# Side-chain swaps in a minibinder for ribonuclease VapC

The target is the bacterial ribonuclease VapC: MYLLDTNICIYAIKKKPIFVLEQIKEKSKLGIYISTLTIAELEYGIENSSKIEENRIALLKYLSLFNILPFDDKDAIPYGKLKSKLRKEGRIIGPIDMLLAAQALSKDLVFVTNNTKEFERIEDLRLENWIE

The starting binder is: EIRLNVPPGADKAKVLDFALRARAYLKNFPYMFSRFIWVMEHELSVAGKNGGGLSDDFQFFLDNVFKRNGMDEKLKKEILAFHLAEAKAKAQ

In silico complex, binder last:
């Protein structure tokens, strides 16, 4: 079961590269999740776009293919542990990326990102890159 | 509690009926429930712009949301028929 980061969702919505769409089709039987945190970022992007209504229906078309994963109270414990460990190691990742990684750890999901170098050092986090 | 933004002259009571019937299936997904309502309102707002037919994105969205949530196919057929009738009327 998979959790997509925000960039992977943007690639899928824009249908570029086509390899992302092929991975989605192939992996859909195994379960693909999109975080409410990613949805919040995508909704922000829509509000700043020149074609708000067109982009919203395009987003909703693609969200209809996936399971929506709220950030909930179970994710708080692994988030605190992850953030503390990264701070002690002097490692910096974006705050949304850290929350998504915590969801993936909490829910035992494969985290799909095109930025595997930032995440590969997180213990127990399973990673795939669907861009390459 | 359900706020609807339908075009003037649209059958608001019918859209409300559809929303209330969908709520039982989507109650644990408040984002998707809110956007389900938005998609129905949006399709009314573009009615007639597809040559008297439904938009492809509307049909794709409904098909997947109904399938994924085990929603009553009779409800889906009623929503599609309602929106198709609106699209045909506006295309005149």
């Amino acid at each position: 079961m998979y959790l997509l980061d925000t960039n992977i969702c943007i690639y899928a919505i824009k249908k570029k590269p086509i390899f992302v769409l092929e991975q989605i089709k192939e992996k859909s039987k195994l379960g693909i999740y999109i975080s409410t945190l990613t949805i919040a970022e995508l909704e922000y992007g829509i509000e700043n776009s020149s074609k708000i209504e067109e982009n919203r229906i395009a987003l909703l078309k693609y969200l209809s293919l996936f399971n929506i994963l709220p950030f909930d109270d179970k994710d708080a414990i692994p988030y605190g542990k992850l953030k503390s460990k990264l701070r002690k190691e002097g490692r910096i990742i974006g705050p949304i990326d850290m929350l998504l990684a915590a969801q993936a750890l909490s829910k035992d999901l494969v985290f799909v990102t095109n930025n595997t170098k930032e995440f590969e050092r997180i213990e127990d986090l399973r990673l795939e890159n669907w861009i390459e | 509690e359900i706020r609807l933004n339908v075009p003037p002259g649209a059958d608001k009571a019918k859209v409300l009926d559809f929303a209330l019937r969908a709520r039982a299936y989507l109650k644990n997904f408040p984002y998707m429930f809110s956007r389900f309502i938005w998609v129905m309102e949006h399709e009314l707002s573009v009615a007639g712009k597809n040559g008297g037919g439904l938009s492809d994105d509307f049909q794709f969205f409904l098909d997947n949301v109904f399938k994924r949530n085990g929603m009553d196919e009779k409800l889906k057929k009623e929503i599609l028929a309602f929106h198709l009738a609106e699209a045909k009327a506006k295309a005149q």

Every structure and outcome here is computed, and none comes from a measurement.

## Facing the target's E43, R56 and L60

What happens if the binder's R35, in helix 2, takes another positive side chain through R35->K?

Prediction: The modelled interaction gets much weaker. Arginine forms a salt bridge with target E43 and lies against target L60 and the similarly charged R56. With lysine, the binder cannot be placed reliably, so keeping the charge is apparently not enough. The starting design remains the baseline, the best so far and the one each new swap is made in.

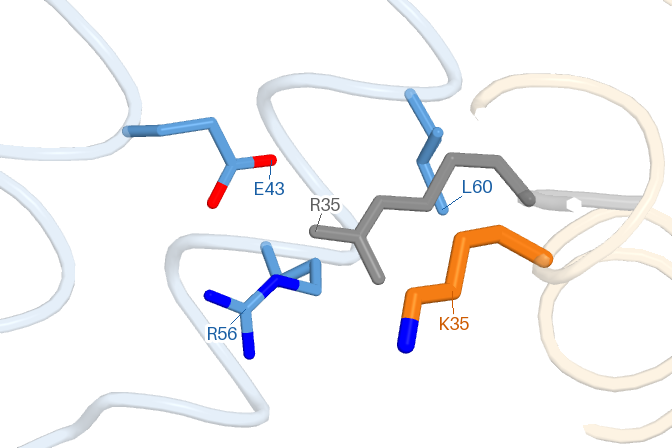
R35->K is shown with the old side chain in gray, the new one in orange, and target E43, R56 and L60 in blue. The close-ups each come from a single predicted structure, whose polar contacts are dashed; the description keeps to bonds found in a majority of the models.

How does the binder respond to a smaller side chain in helix 3, F61->V?

Prediction: This swap is expected to help. Phenylalanine touches target L60, while valine touches both L60 and K61. Elsewhere, binder M32 gains target I68, binder Y31 loses target L60, and binder V39 loses target I57. The smaller residue may let the helices settle differently. V61 enters the baseline.

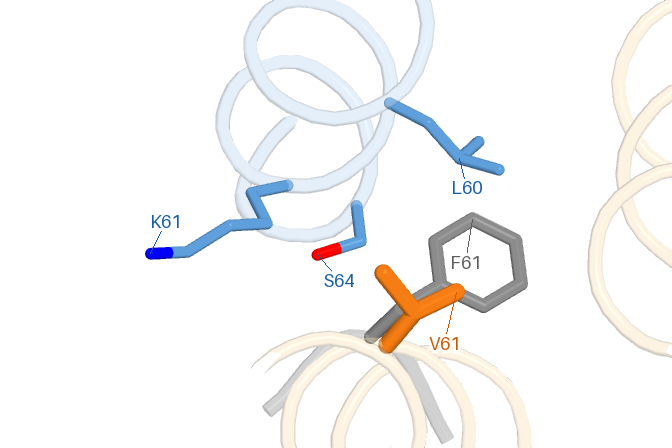
F61->V is shown beside target L60, K61 and S64.

What about a smaller, more polar ring in helix 2, W38->H?

Prediction: The variant is predicted to bind far more weakly, so W38 stays. Tryptophan rests against target R56 and I57. Histidine keeps R56 but loses I57, and both it and binder H42 form hydrogen bonds to target E53. These bonds seem a poor substitute for covering a hydrophobic side chain.

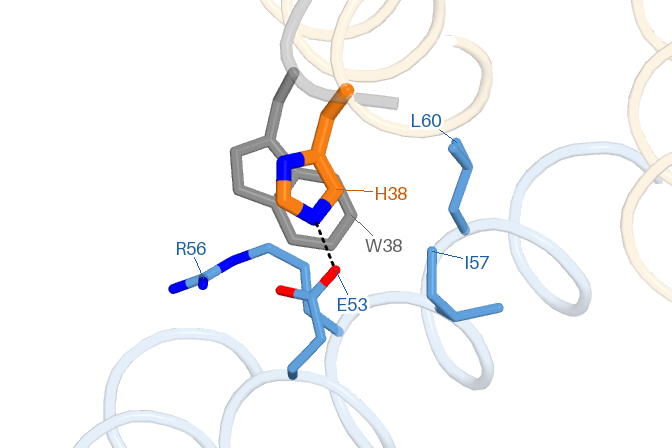
W38->H appears with target E53, R56, I57 and L60.

## Along the target helix from E53 to K61

What does S45->K do by adding a charge farther along binder helix 2?

Prediction: Essentially no change is expected. Serine has no lasting contact with the target, whereas lysine forms a salt bridge with target E53. Such a pair may gain little over its interactions with water. The baseline keeps S45.

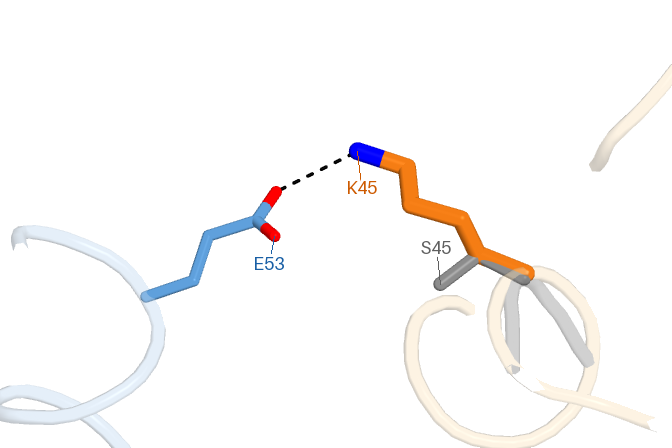
S45->K is drawn with target E53.

And a charge in helix 3, through V61->R?

Prediction: The predicted loss is large, and V61 stays. Valine sits against target L60 and K61, but with arginine no dependable binding arrangement emerges. A long, positive side chain is plausibly hard to fit beside a leucine and a lysine.

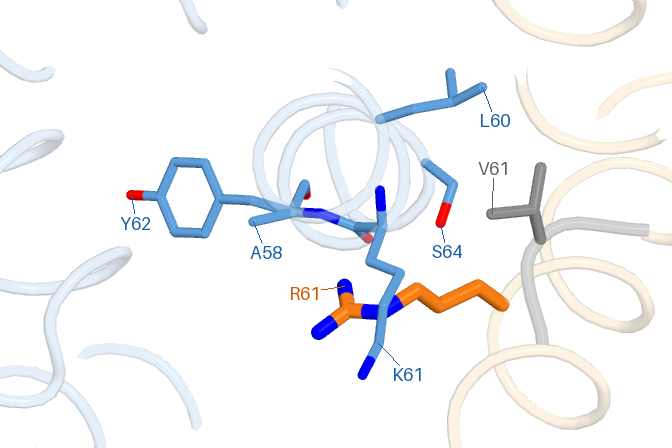
The V61->R variant is laid onto the earlier design's pose, near target L60, K61 and S64.

What comes of lengthening a hydrophobic side chain in helix 2 with V39->M?

Prediction: The binder is predicted to bind more tightly. In the baseline, valine touches only target L60, while methionine spans I57 and L60. Its flexible chain probably covers more of this hydrophobic patch. M39 joins V61 in the baseline.

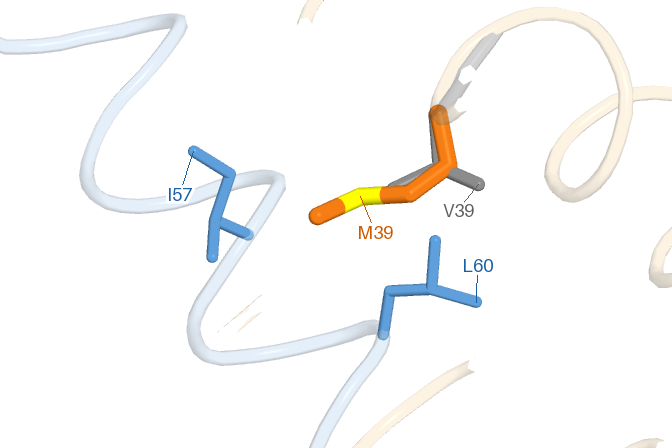
V39->M is shown against target I57 and L60.

With M39 in place, how does S45->K fare?

Prediction: Again the modelled interaction holds about level. Lysine pairs with target E53 where serine has no steady partner, and binder W38 also gains contact with E53. Extra contacts need not make a better design, and S45 remains.

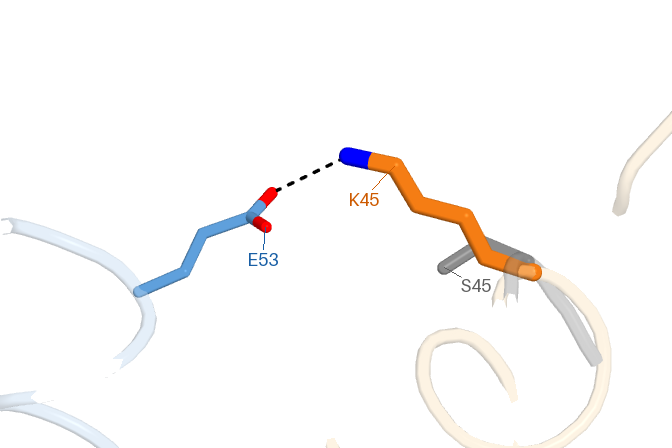
S45->K appears next to target E53.

## Around the target's E43, L63 and S64

What if binder position 35 gives up its charge, through R35->Q?

Prediction: The swap is expected to make little difference, so R35 stays. Glutamine loses the salt bridge to target E43, keeps contact with target L60 and forms a hydrogen bond to target R56. Binder W38 also gains L60 as binder M32 loses it. Relief from repulsion by R56, together with the new bond, may offset the missing bridge.

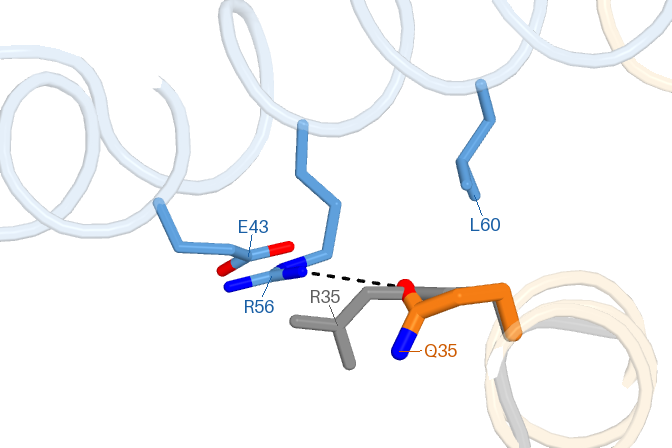
R35->Q is drawn among target E43, R56 and L60.

How does Y31->I, trading a ring for a branched chain in helix 2, affect the design?

Prediction: It is expected to hurt badly. Tyrosine touches target I39, E43 and L63 and forms a hydrogen bond to E43, while isoleucine only grazes I39. Binder M32 picks up target S64, and binder M39 loses target I57. Tyrosine's reach and hydroxyl may both matter, though this trial cannot separate them. Y31 is kept.

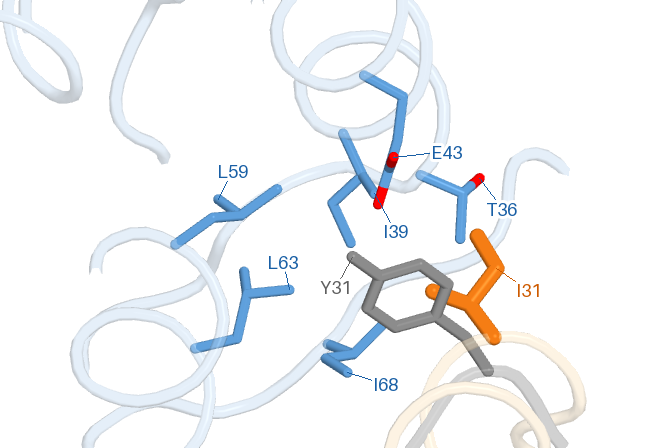
Y31->I is shown with nearby target residues, including I39, E43 and L63.

What follows when N64->F puts an aromatic ring on helix 3?

Prediction: Predicted binding stays about the same. Asparagine touches target S64, and phenylalanine adds target L63. Binder W38 and F60 gain contacts too, but binder V61 loses target L60 and K61, and binder R68 loses its hydrogen bond to the backbone of target L65. These shifts may cancel out. The baseline retains N64.

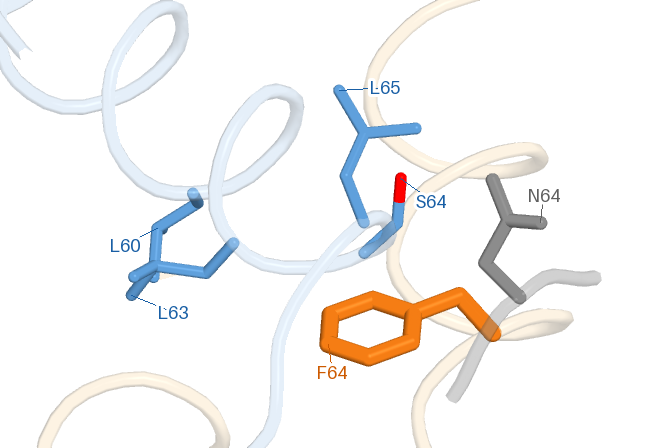
N64->F appears beside target L60, L63, S64 and L65.

Back in helix 2, what does a bulky ring do in R35->W?

Prediction: The modelled interaction gets weaker, and R35 stays. Tryptophan still lies against target R56 and L60 but has no bridge to target E43. Binder W38, H42 and N64 gain contacts, while binder M32 loses target L60 and binder M39 loses target I57. Since glutamine is tolerated, bulk or the lack of a polar bond is a likelier cause than lost charge alone.

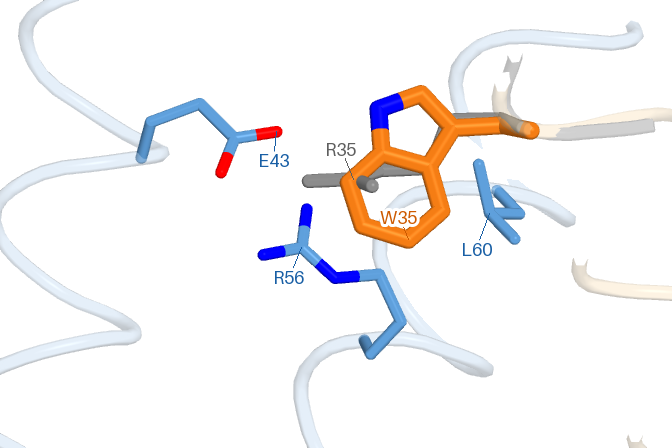
R35->W is shown with target E43, R56 and L60.

## The target's L65 and the residues beyond it

What is the effect of F60->L, which keeps this helix 3 position hydrophobic?

Prediction: The result is a predicted loss. Phenylalanine contacts target K61 and L65, while leucine reaches only K61. Binder N64 gains a hydrogen bond to target S64, and binder M39 loses target I57. The ring seems useful for reaching L65, and F60 remains.

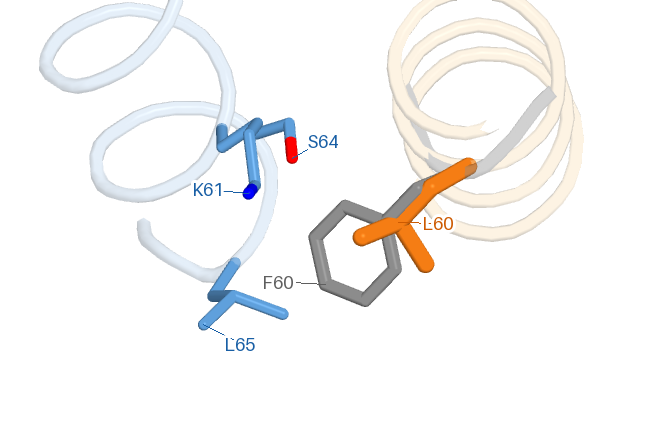
F60->L is drawn near target K61, S64 and L65.

How about a larger side chain farther along helix 3, N69->Y?

Prediction: The modelled interaction gets stronger. Asparagine has no consistent partner on the target, while tyrosine brushes target F66 and I68. It may shelter a little hydrophobic surface, but such faint contact does not fully explain the gain. Y69 is carried into the baseline.

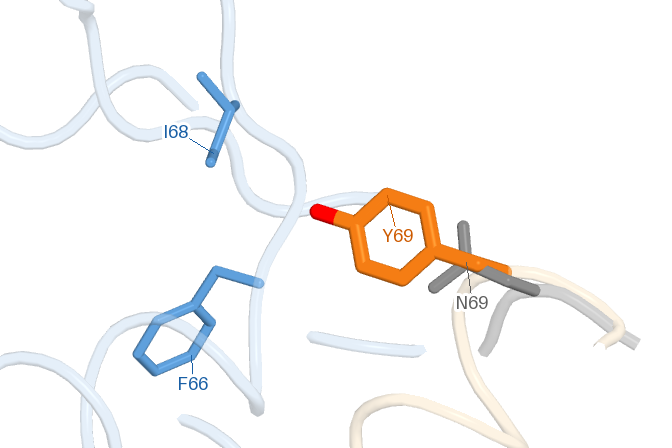
N69->Y appears with target F66 and I68.

What happens when F60->N makes binder position 60 small and polar?

Prediction: This variant is predicted to bind more weakly. Asparagine loses the ring's contact with target L65 and only skims target K61, although binder H42 gains target E53 and binder N64 bonds to target S64. As with leucine, leaving L65 uncovered is a plausible cause. F60 is retained.

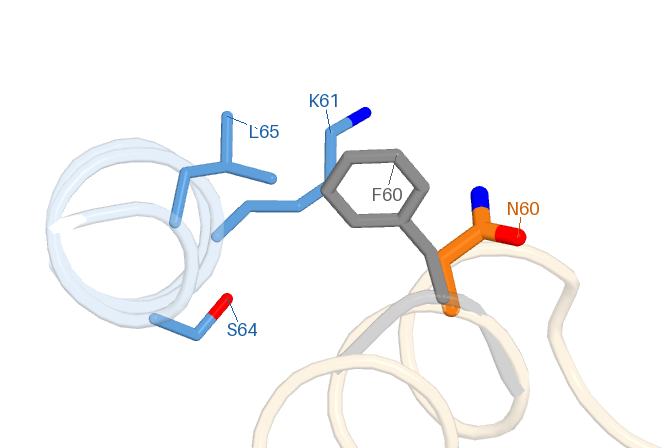
F60->N is shown beside target K61, S64 and L65.

## The hydrophobic patch around the target's L60

How does an amide fare in helix 2, with M32->N?

Prediction: The swap is expected to hurt greatly, so M32 stays. Methionine nestles against target L60, L63 and I68, whereas the asparagine variant has no reliable placement. A short, polar side chain probably cannot cover these hydrophobic residues or satisfy its hydrogen bonds among them.

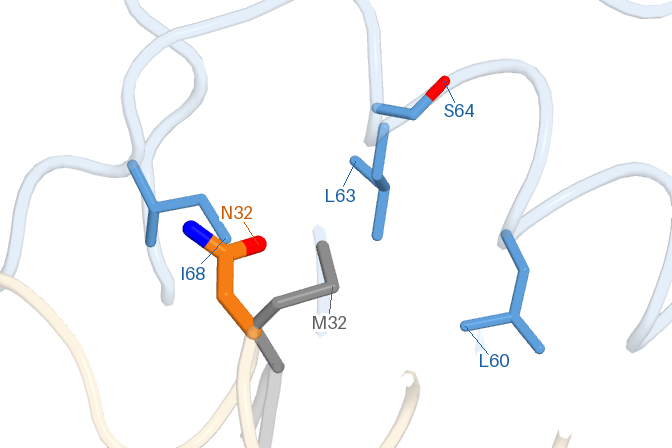
M32->N is drawn with target L60, L63, S64 and I68.

And what does a broad ring bring to the same helix, with M39->W?

Prediction: It brings a predicted loss. Methionine touches target I57 and L60, but tryptophan keeps only L60. Binder H42 and N64 gain contacts, while binder R35 loses target L60 and binder D57 loses target I57. Valine also misses I57 just before its replacement, which suggests that flexible reach matters more than size. The baseline keeps M39.

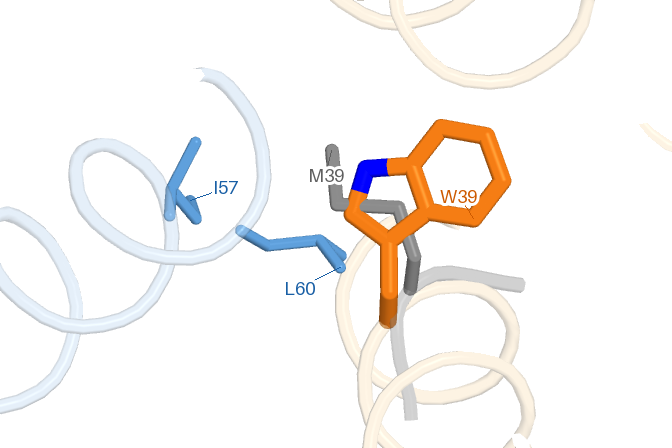
M39->W appears against target I57 and L60.

## The interface as a whole

The best design combines F61->V, V39->M and N69->Y, and is predicted to bind far more tightly than the start, with a confidently modelled interface.

Its sequence is: EIRLNVPPGADKAKVLDFALRARAYLKNFPYMFSRFIWMMEHELSVAGKNGGGLSDDFQFVLDNVFKRYGMDEKLKKEILAFHLAEAKAKAQ

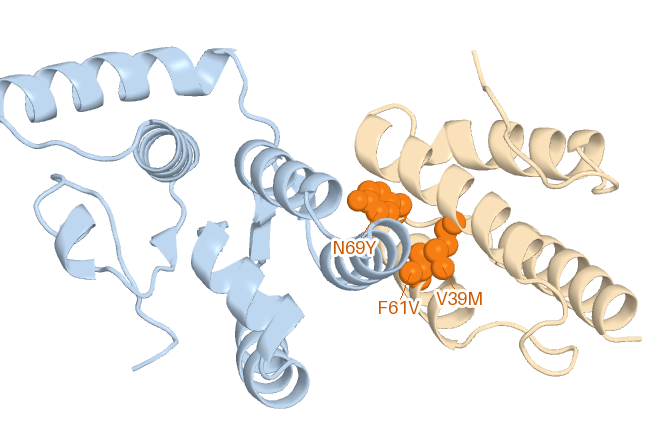
The whole complex shows the target in pale blue and the binder in pale orange, with side chains that differ from the start as orange spheres.

So what does VapC want from a binder? On binder helix 2, the predictions favor tyrosine at 31 to bond with target E43, tryptophan at 38 to lie against target R56 and I57, and methionines at 32 and 39 to cover the hydrophobic patch around target L60. Binder position 35 accepts arginine or glutamine, each of which finds a polar partner, but does poorly with tryptophan and worse with lysine.

On binder helix 3, they favor phenylalanine at 60 to reach target L65, a compact valine at 61, and tyrosine at 69 near target F66 and I68. Binder D57 pairs with target K61, and binder R68 bonds to the backbone of target L65 and F66, though no trial tests either.

A salt bridge from binder position 45 or a phenylalanine at 64 offers no predicted gain. The predictions argue against shrinking the binder's side chains at 31, 32, 38 or 60, against a bulky ring at 39, and against a long, positive side chain at 61.